Client: A leucine in a short helix near the start of the target chain is the landmark of this site. The target is Hfq, an RNA-binding protein from Alkaliphilus metalliredigens, and the design is a 76-residue minibinder.

Target sequence: MKNNINLQDVFLNQVRKENIQITIYLVNGFQLKGFVKGFDNYTIVLDSDGKQQLIYKHAISTILPITPINFMQSSKKQGE

Starting binder: SLRDLIYQLAGFFKDPKVQDIFYDFADRAEKALENGETDKVYRLYREMEKKFEGYPHAKAYTPFARQVVDYSVANN

A model of the two together, with the target as the first chain:
């Protein structure tokens, strides 16, 4: 039944659960660095040094994790 | 499903030039995968990766695209 992979959900959940720092590049050229504390279809809550910001995805150009995440479920379960 | 997953990655970006690069790869790689041409799939992936040299945000996602390709090849 559930064979669909939603890469956006996988990506955001993974960086949140593993507490991986991300850089958010805004369309105006600024960048924000911090940790994902929550998200929905329209927003991301970023924590930078204990200060939380609500960031609208419409204002985001892209999101880069500081380290690559391992997010694909392969045909093997023990690690890819 | 390779095509579907790469289309999802393209949806992470607003730049239509980046989206078109992903779409072209997805369509051509899916066809190559259906024909069992695995080495062509990886060649198409490397061509896409080079096109992202001028797009640092998209280039940072190529490891994710590589994982999608590896997953799709393994499950073909």
């Amino acid at each position: 039944m559930k064979n669909n992979i939603n890469l956006q959900d996988v990506f955001l959940n993974q960086v949140r659960k593993e507490n991986i720092q991300i850089t958010i590049y805004l369309v105006n050229g600024f960048q924000l660095k911090g940790f994902v504390k929550g998200f929905d279809n329209y927003t991301i809550v970023l924590d930078s040094d204990g200060k939380q910001q609500l960031i609208y995805k419409h204002a985001i150009s892209t999101i880069l994790p500081i380290t690559p995440i391992n997010f694909m479920q392969s045909s093997k379960k023990q690690g890819e | 499903s390779l095509r579907d997953l790469i289309y999802q990655l393209a949806g992470f970006f607003k730049d239509p030039k980046v989206q078109d690069i992903f779409y072209d790869f997805a369509d051509r790689a899916e066809k190559a995968l259906e024909n069992g041409e695995t080495d062509k799939v990886y060649r198409l992936y490397r061509e896409m990766e080079k096109k992202f040299e001028g797009y640092p945000h998209a280039k940072a996602y190529t490891p994710f695209a590589r994982q999608v390709v590896d997953y799709s090849v393994a499950n073909n």

Consultant: That leucine is the target's Leu7, and the binder's first helix gathers around it. The binder's fourth helix lies along the target's strand residues Thr62 to Pro65 and its loop from Ile69 to Met72. All the structures and outcomes here are computed by a prediction model, so real binding may differ. Each trial is compared with the reference, the best design so far.

Client: What happens with Q8T+Y61H, in the binder's first and fourth helices?

Consultant: The pair is disfavored by the calculation. In the reference, binder Gln8 hydrogen-bonds to the target backbone at Ile5 and Leu7, while binder Tyr61 bonds to the backbone of Ile63 and rests against Ile63 and Leu64. The variant has no reliable placement. Both replacements are shorter and may not reach, but their effects cannot be separated.

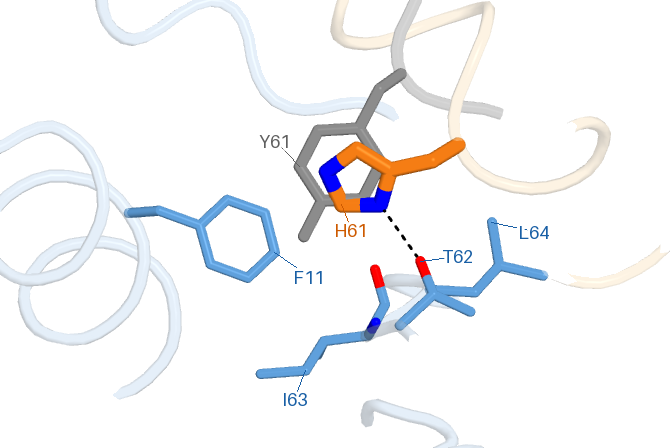
Y61H beside target Phe11, Thr62, Ile63 and Leu64, with the old side chain gray, the new one orange and target residues blue. Each close-up shows one of several predicted models, with close polar atoms joined by dashes; the text goes by what most predictions agree on, which may be fewer bonds.

Client: And Q8S+K14R?

Consultant: This is predicted to be deleterious, and the model cannot settle on a complex. Binder Lys14, in a loop, normally bonds to the target backbone at Lys57 and Ile60 and touches His58. Arginine keeps the charge but has a broad, flat tip that may fit poorly, while serine lacks glutamine's reach. Either could be responsible.

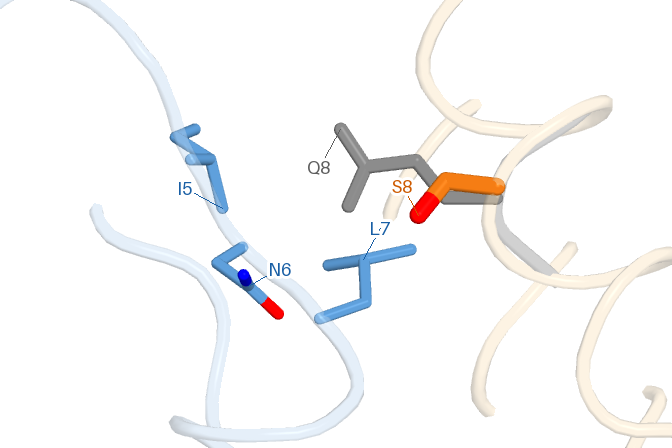
Q8S, laid onto the earlier design's pose, near target Ile5, Asn6 and Leu7.

Client: How about F64Y+S72A, both in the fourth helix?

Consultant: The calculation strongly favors it, and it becomes the reference. Binder Tyr64 keeps the phenylalanine's contacts with target Phe11, Pro65, Ile69 and Phe71. Binder Phe12 and Tyr61 now also meet Phe11, and binder Val68 meets Met72. Position 72 has no lasting target contact either way, though alanine generally suits a helix better than serine. The gain belongs to the pair.

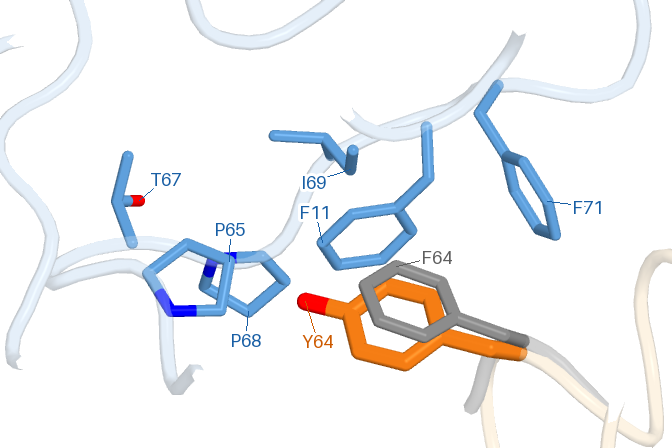
F64Y among target Phe11, Pro65, Thr67, Pro68, Ile69 and Phe71.

Client: What does H57F+Y71L do, at opposite ends of that helix?

Consultant: It is predicted to be highly deleterious. Binder His57 sits against target Tyr25 and Thr62 and hydrogen-bonds to Thr62, which a phenylalanine side chain cannot do. Binder Tyr71 lies against Ile5 and Met72, and leucine offers less surface. With no dependable model of the complex, neither loss can be singled out.

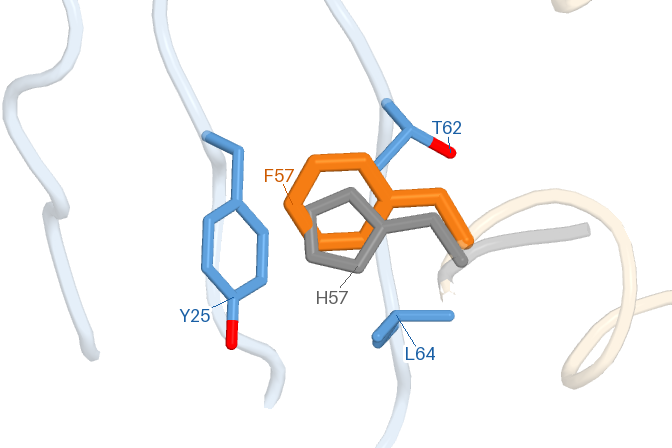
H57F beside target Tyr25, Thr62 and Leu64.

Client: What about the aromatic swaps F12Y+Y64W?

Consultant: They are strongly disfavored, and the binder's position becomes uncertain. In the reference, binder Phe12 nestles against target Leu7, Gln8 and Phe11, and binder Tyr64 also touches Phe11. An added hydroxyl or a larger ring could crowd this largely nonpolar patch, though that is only an inference.

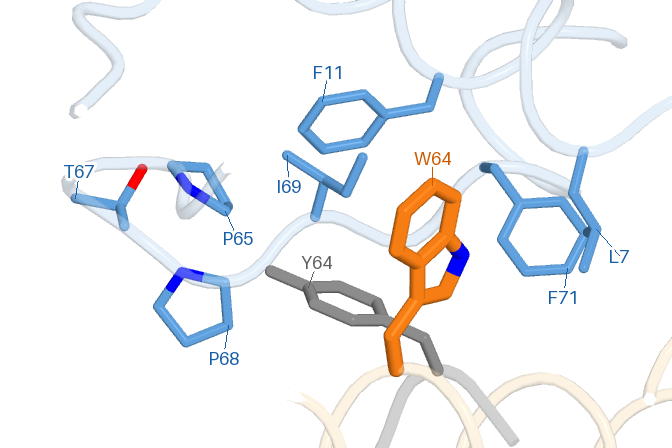
Y64W among target Leu7, Phe11, Pro65, Thr67, Pro68, Ile69 and Phe71.

Client: And Q8F by itself?

Consultant: A heavily deleterious effect is predicted, with no trustworthy docking left. Here the cause is a single swap. Phenylalanine might cover target Leu7, but it cannot reproduce the amide's hydrogen bonds to the backbone of Ile5 and Leu7. That suggests the spot needs a slim, polar side chain.

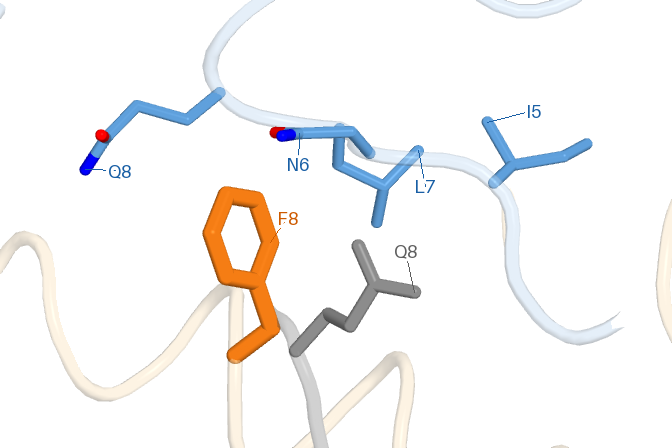
Q8F near target Ile5, Asn6, Leu7 and Gln8.

Client: What of N76Q, at the binder's C-terminus?

Consultant: It is predicted to be neutral, so the reference stays. Neither amide keeps any contact with the target, and an extra methylene at a chain end would be expected to matter little.

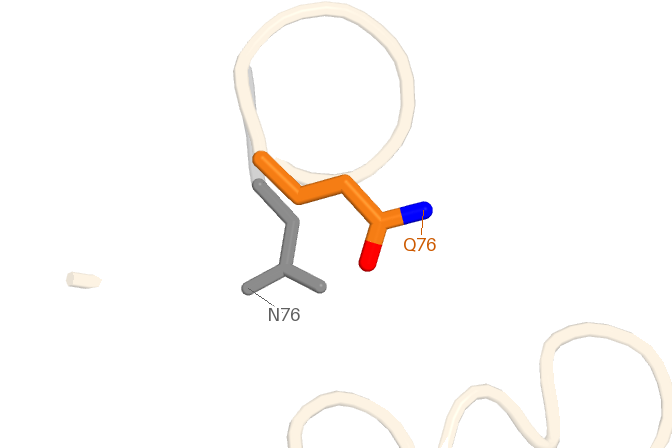
N76Q, with no target residue close enough to draw.

Client: How does Q8L+Q67R fare?

Consultant: The calculation strongly disfavors it. Binder Gln67 bonds to the target backbone at Ile69 and Phe71 and lies along Asn70 to Met72. Leucine removes the polar group at position 8, and arginine at 67 can donate hydrogen bonds but no longer accept them. No convincing complex emerges, and the share of each swap is unknown.

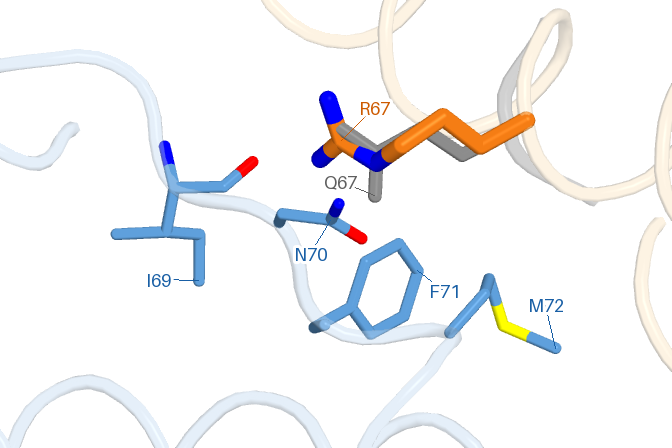
Q67R, laid onto the earlier design's pose, near target Ile69, Asn70, Phe71 and Met72.

Client: And Y55L, in the loop before the fourth helix?

Consultant: That swap is predicted to be beneficial and is carried forward. Position 55 has no persistent target contact before or after. Elsewhere, binder Tyr64 gains a hydrogen bond to the backbone of target Ile69, while binder Tyr61 stops packing against Ile63. The helix may settle a little differently, but local contacts do not explain the result.

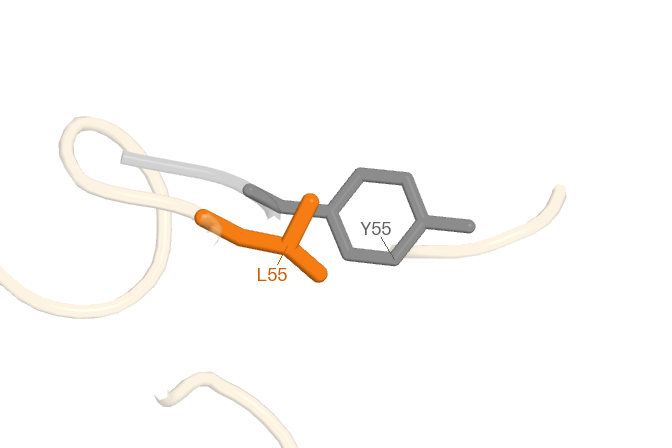
Y55L, with no target residue near enough to show.

Client: What about the charge reversal K31E, in the second helix?

Consultant: The prediction is essentially unchanged, and the swap is not kept. Neither lysine nor glutamate engages the target from there, which probably explains why the sign of the charge matters so little.

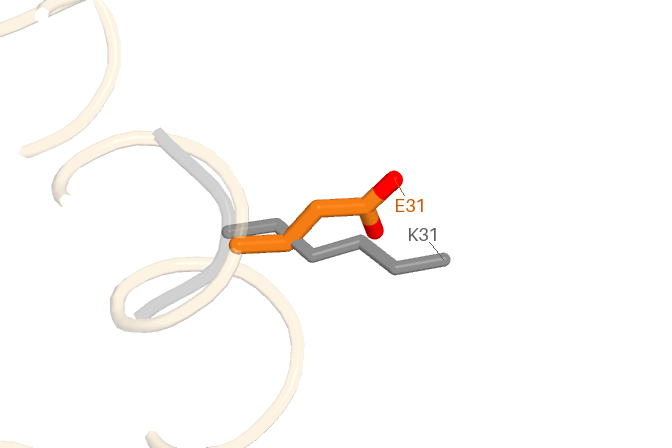
K31E, with no target residue within drawing range.

Client: What comes of V68L+N76Q?

Consultant: This is favored by the calculation, and both swaps enter the reference. Binder Val68 touched target Met72, whereas the longer leucine reaches Leu7. Binder Leu9 gains contact with Phe71, although binder Tyr61 and Tyr64 leave Phe11 and binder Gln67 no longer packs against Phe71. Gln76 still makes no steady contact and was neutral alone in an earlier reference, so Leu68 is the likelier cause.

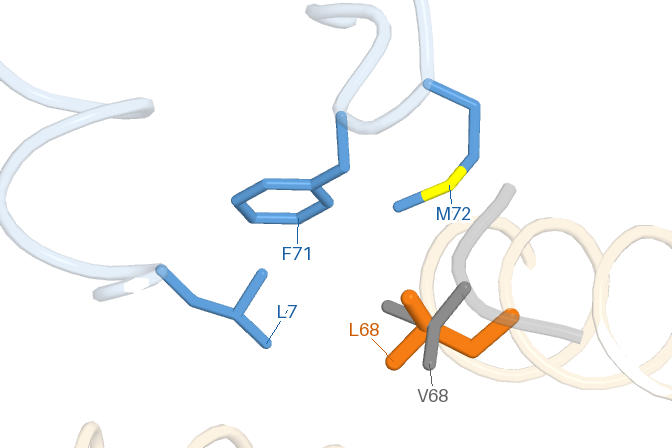
V68L beside target Leu7, Phe71 and Met72.

Client: And L5M, in the first helix?

Consultant: It is predicted to be strongly deleterious. Binder Leu5 fits against target Ile5 and Leu7, but methionine only grazes Leu7. Both are hydrophobic, so shape seems to matter: branched leucine may fill this space better than a flexible, unbranched chain.

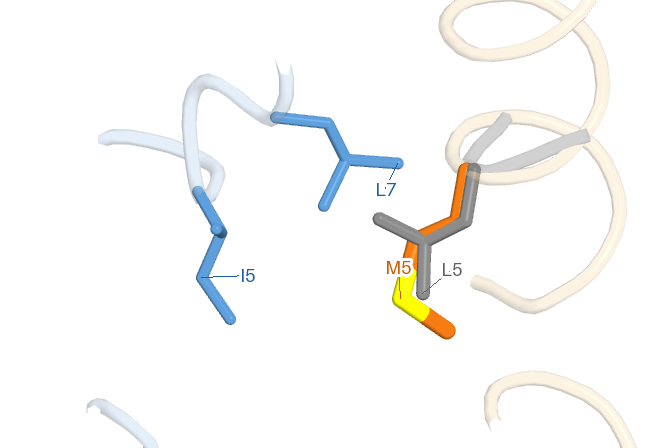
L5M beside target Ile5 and Leu7.

Client: What if position 64 returns to phenylalanine, with Y64F?

Consultant: That is sharply disfavored. The ring still meets target Pro68, Ile69 and Phe71, but the hydrogen bond to the Ile69 backbone disappears. Binder Leu9 also loses Phe71 and binder Lys14 loses His58, while binder Tyr61 regains Phe11. Since only a hydroxyl is removed, it appears to help hold the ring in place in this reference.

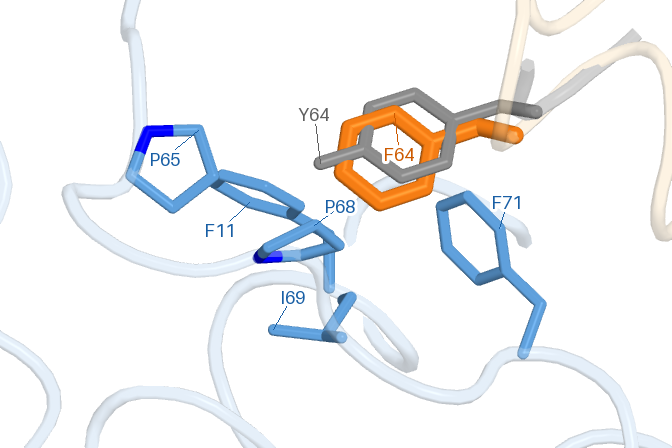
Y64F among target Phe11, Pro65, Pro68, Ile69 and Phe71.

Client: And the same swap combined with one in the first helix, D4E+Y64F?

Consultant: Again the predicted effect is highly deleterious. Binder Asp4 had no regular target partner, and glutamate just brushes Asn3. Binder Phe64 now lies against Leu7 and Phe71, without the Ile69 bond. Binder Lys14 picks up Val27 and binder Tyr61 picks up Phe11, but binder Leu9 loses Phe71. Y64F alone could account for the drop, so D4E is hard to judge.

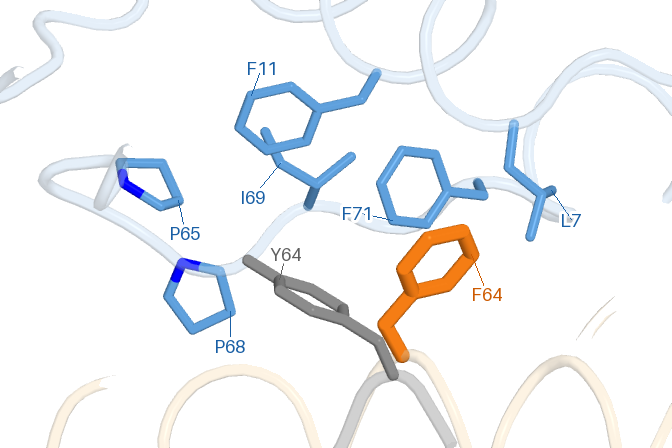
Y64F near target Leu7, Phe11, Pro65, Pro68, Ile69 and Phe71.

Client: How about Q8Y+Q67L?

Consultant: The calculation weighs heavily against it and yields no reliable arrangement. Both binder glutamines bond to target backbone, Gln8 at Ile5 and Leu7, and Gln67 at Ile69 and Phe71. Tyrosine puts its polar group much farther out, and leucine has none. This fits a need for the amides, although Gln67 is not tested separately.

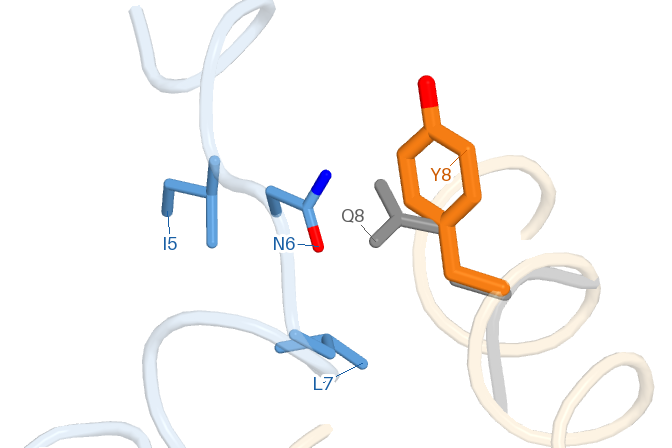
Q8Y, laid onto the earlier design's pose, near target Ile5, Asn6 and Leu7.

Client: What does H57L do?

Consultant: It is disfavored by the calculation. Leucine preserves the histidine's packing against target Tyr25, Thr62 and Leu64, but loses the hydrogen bond to Thr62. Filling the space is apparently only part of this binder residue's job.

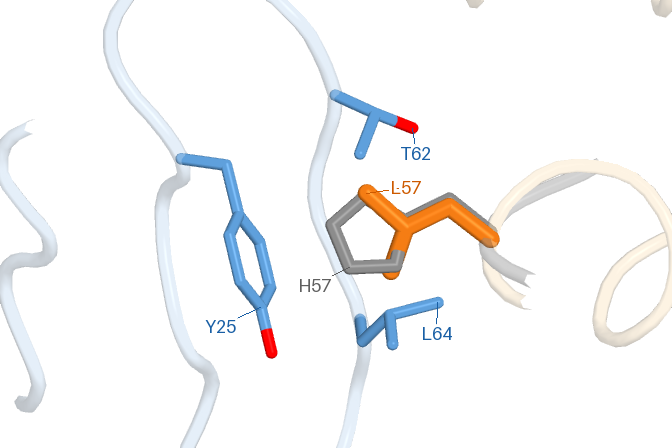
H57L beside target Tyr25, Thr62 and Leu64.

Client: And P56S+H57D, at the start of the fourth helix?

Consultant: The pair is predicted to be severely deleterious. Binder position 56 has no stable target contact with either residue. Binder Asp57 hardly reaches Thr62 and Leu64, giving up Tyr25 and the hydrogen bond. Binder Lys14 loses its Lys57 backbone bond and His58 contact, and binder Leu9 loses Phe71. New contacts, from Lys14 to target Val27 and Tyr64 to target Phe11, do not compensate. Aspartate is plausibly too short and too charged, but losing the proline may contribute.

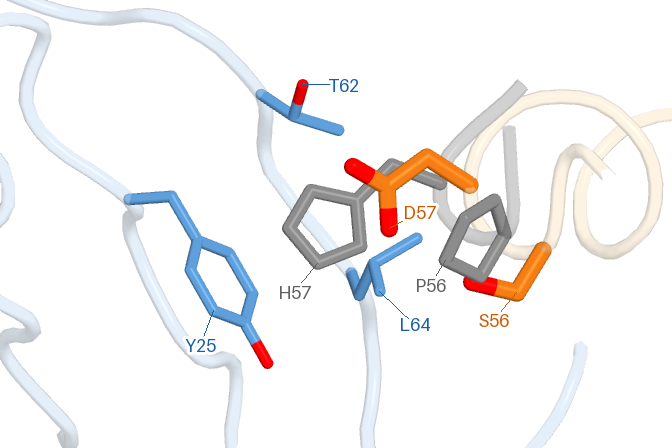
H57D and P56S, with target Tyr25, Thr62 and Leu64.

Client: Which design comes out best, and what does this target want from a binder?

Consultant: The best carries Y55L+F64Y+V68L+S72A+N76Q. It is strongly favored over the start, and its interface is predicted with confidence.

Final binder: SLRDLIYQLAGFFKDPKVQDIFYDFADRAEKALENGETDKVYRLYREMEKKFEGLPHAKAYTPYARQLVDYAVANQ

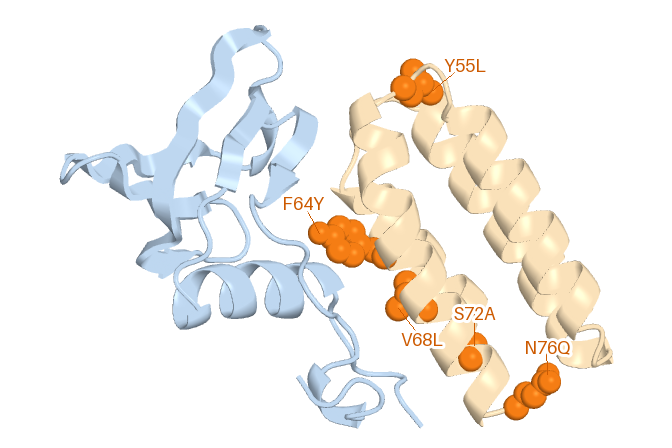
The whole final complex, with the target pale blue, the binder pale orange and side chains that differ from the start as orange spheres.

Consultant: The predictions favor hydrophobic cover around target Leu7, supplied by binder Leu5, Leu9, Phe12 and Leu68, with a branched side chain preferred at position 5. They also favor polar groups that reach the target backbone: binder Gln8 at Ile5 and Leu7, and the binder Tyr64 hydroxyl at Ile69. At binder position 57 they prefer histidine, which both packs against the target strands and bonds to Thr62.

Binder Lys14, Tyr61 and Gln67 make further backbone bonds, and binder Tyr71 covers target Met72. These look worth keeping, though they, like Phe12, were only changed in pairs. Away from the interface, binder positions 31 and 76 tolerate the swaps tried, while leucine is favored over tyrosine at 55.

What the predictions advise against is methionine at 5 and trading a hydrogen-bonding side chain at 8, 57 or 64 for a purely hydrophobic one, even where the packing survives.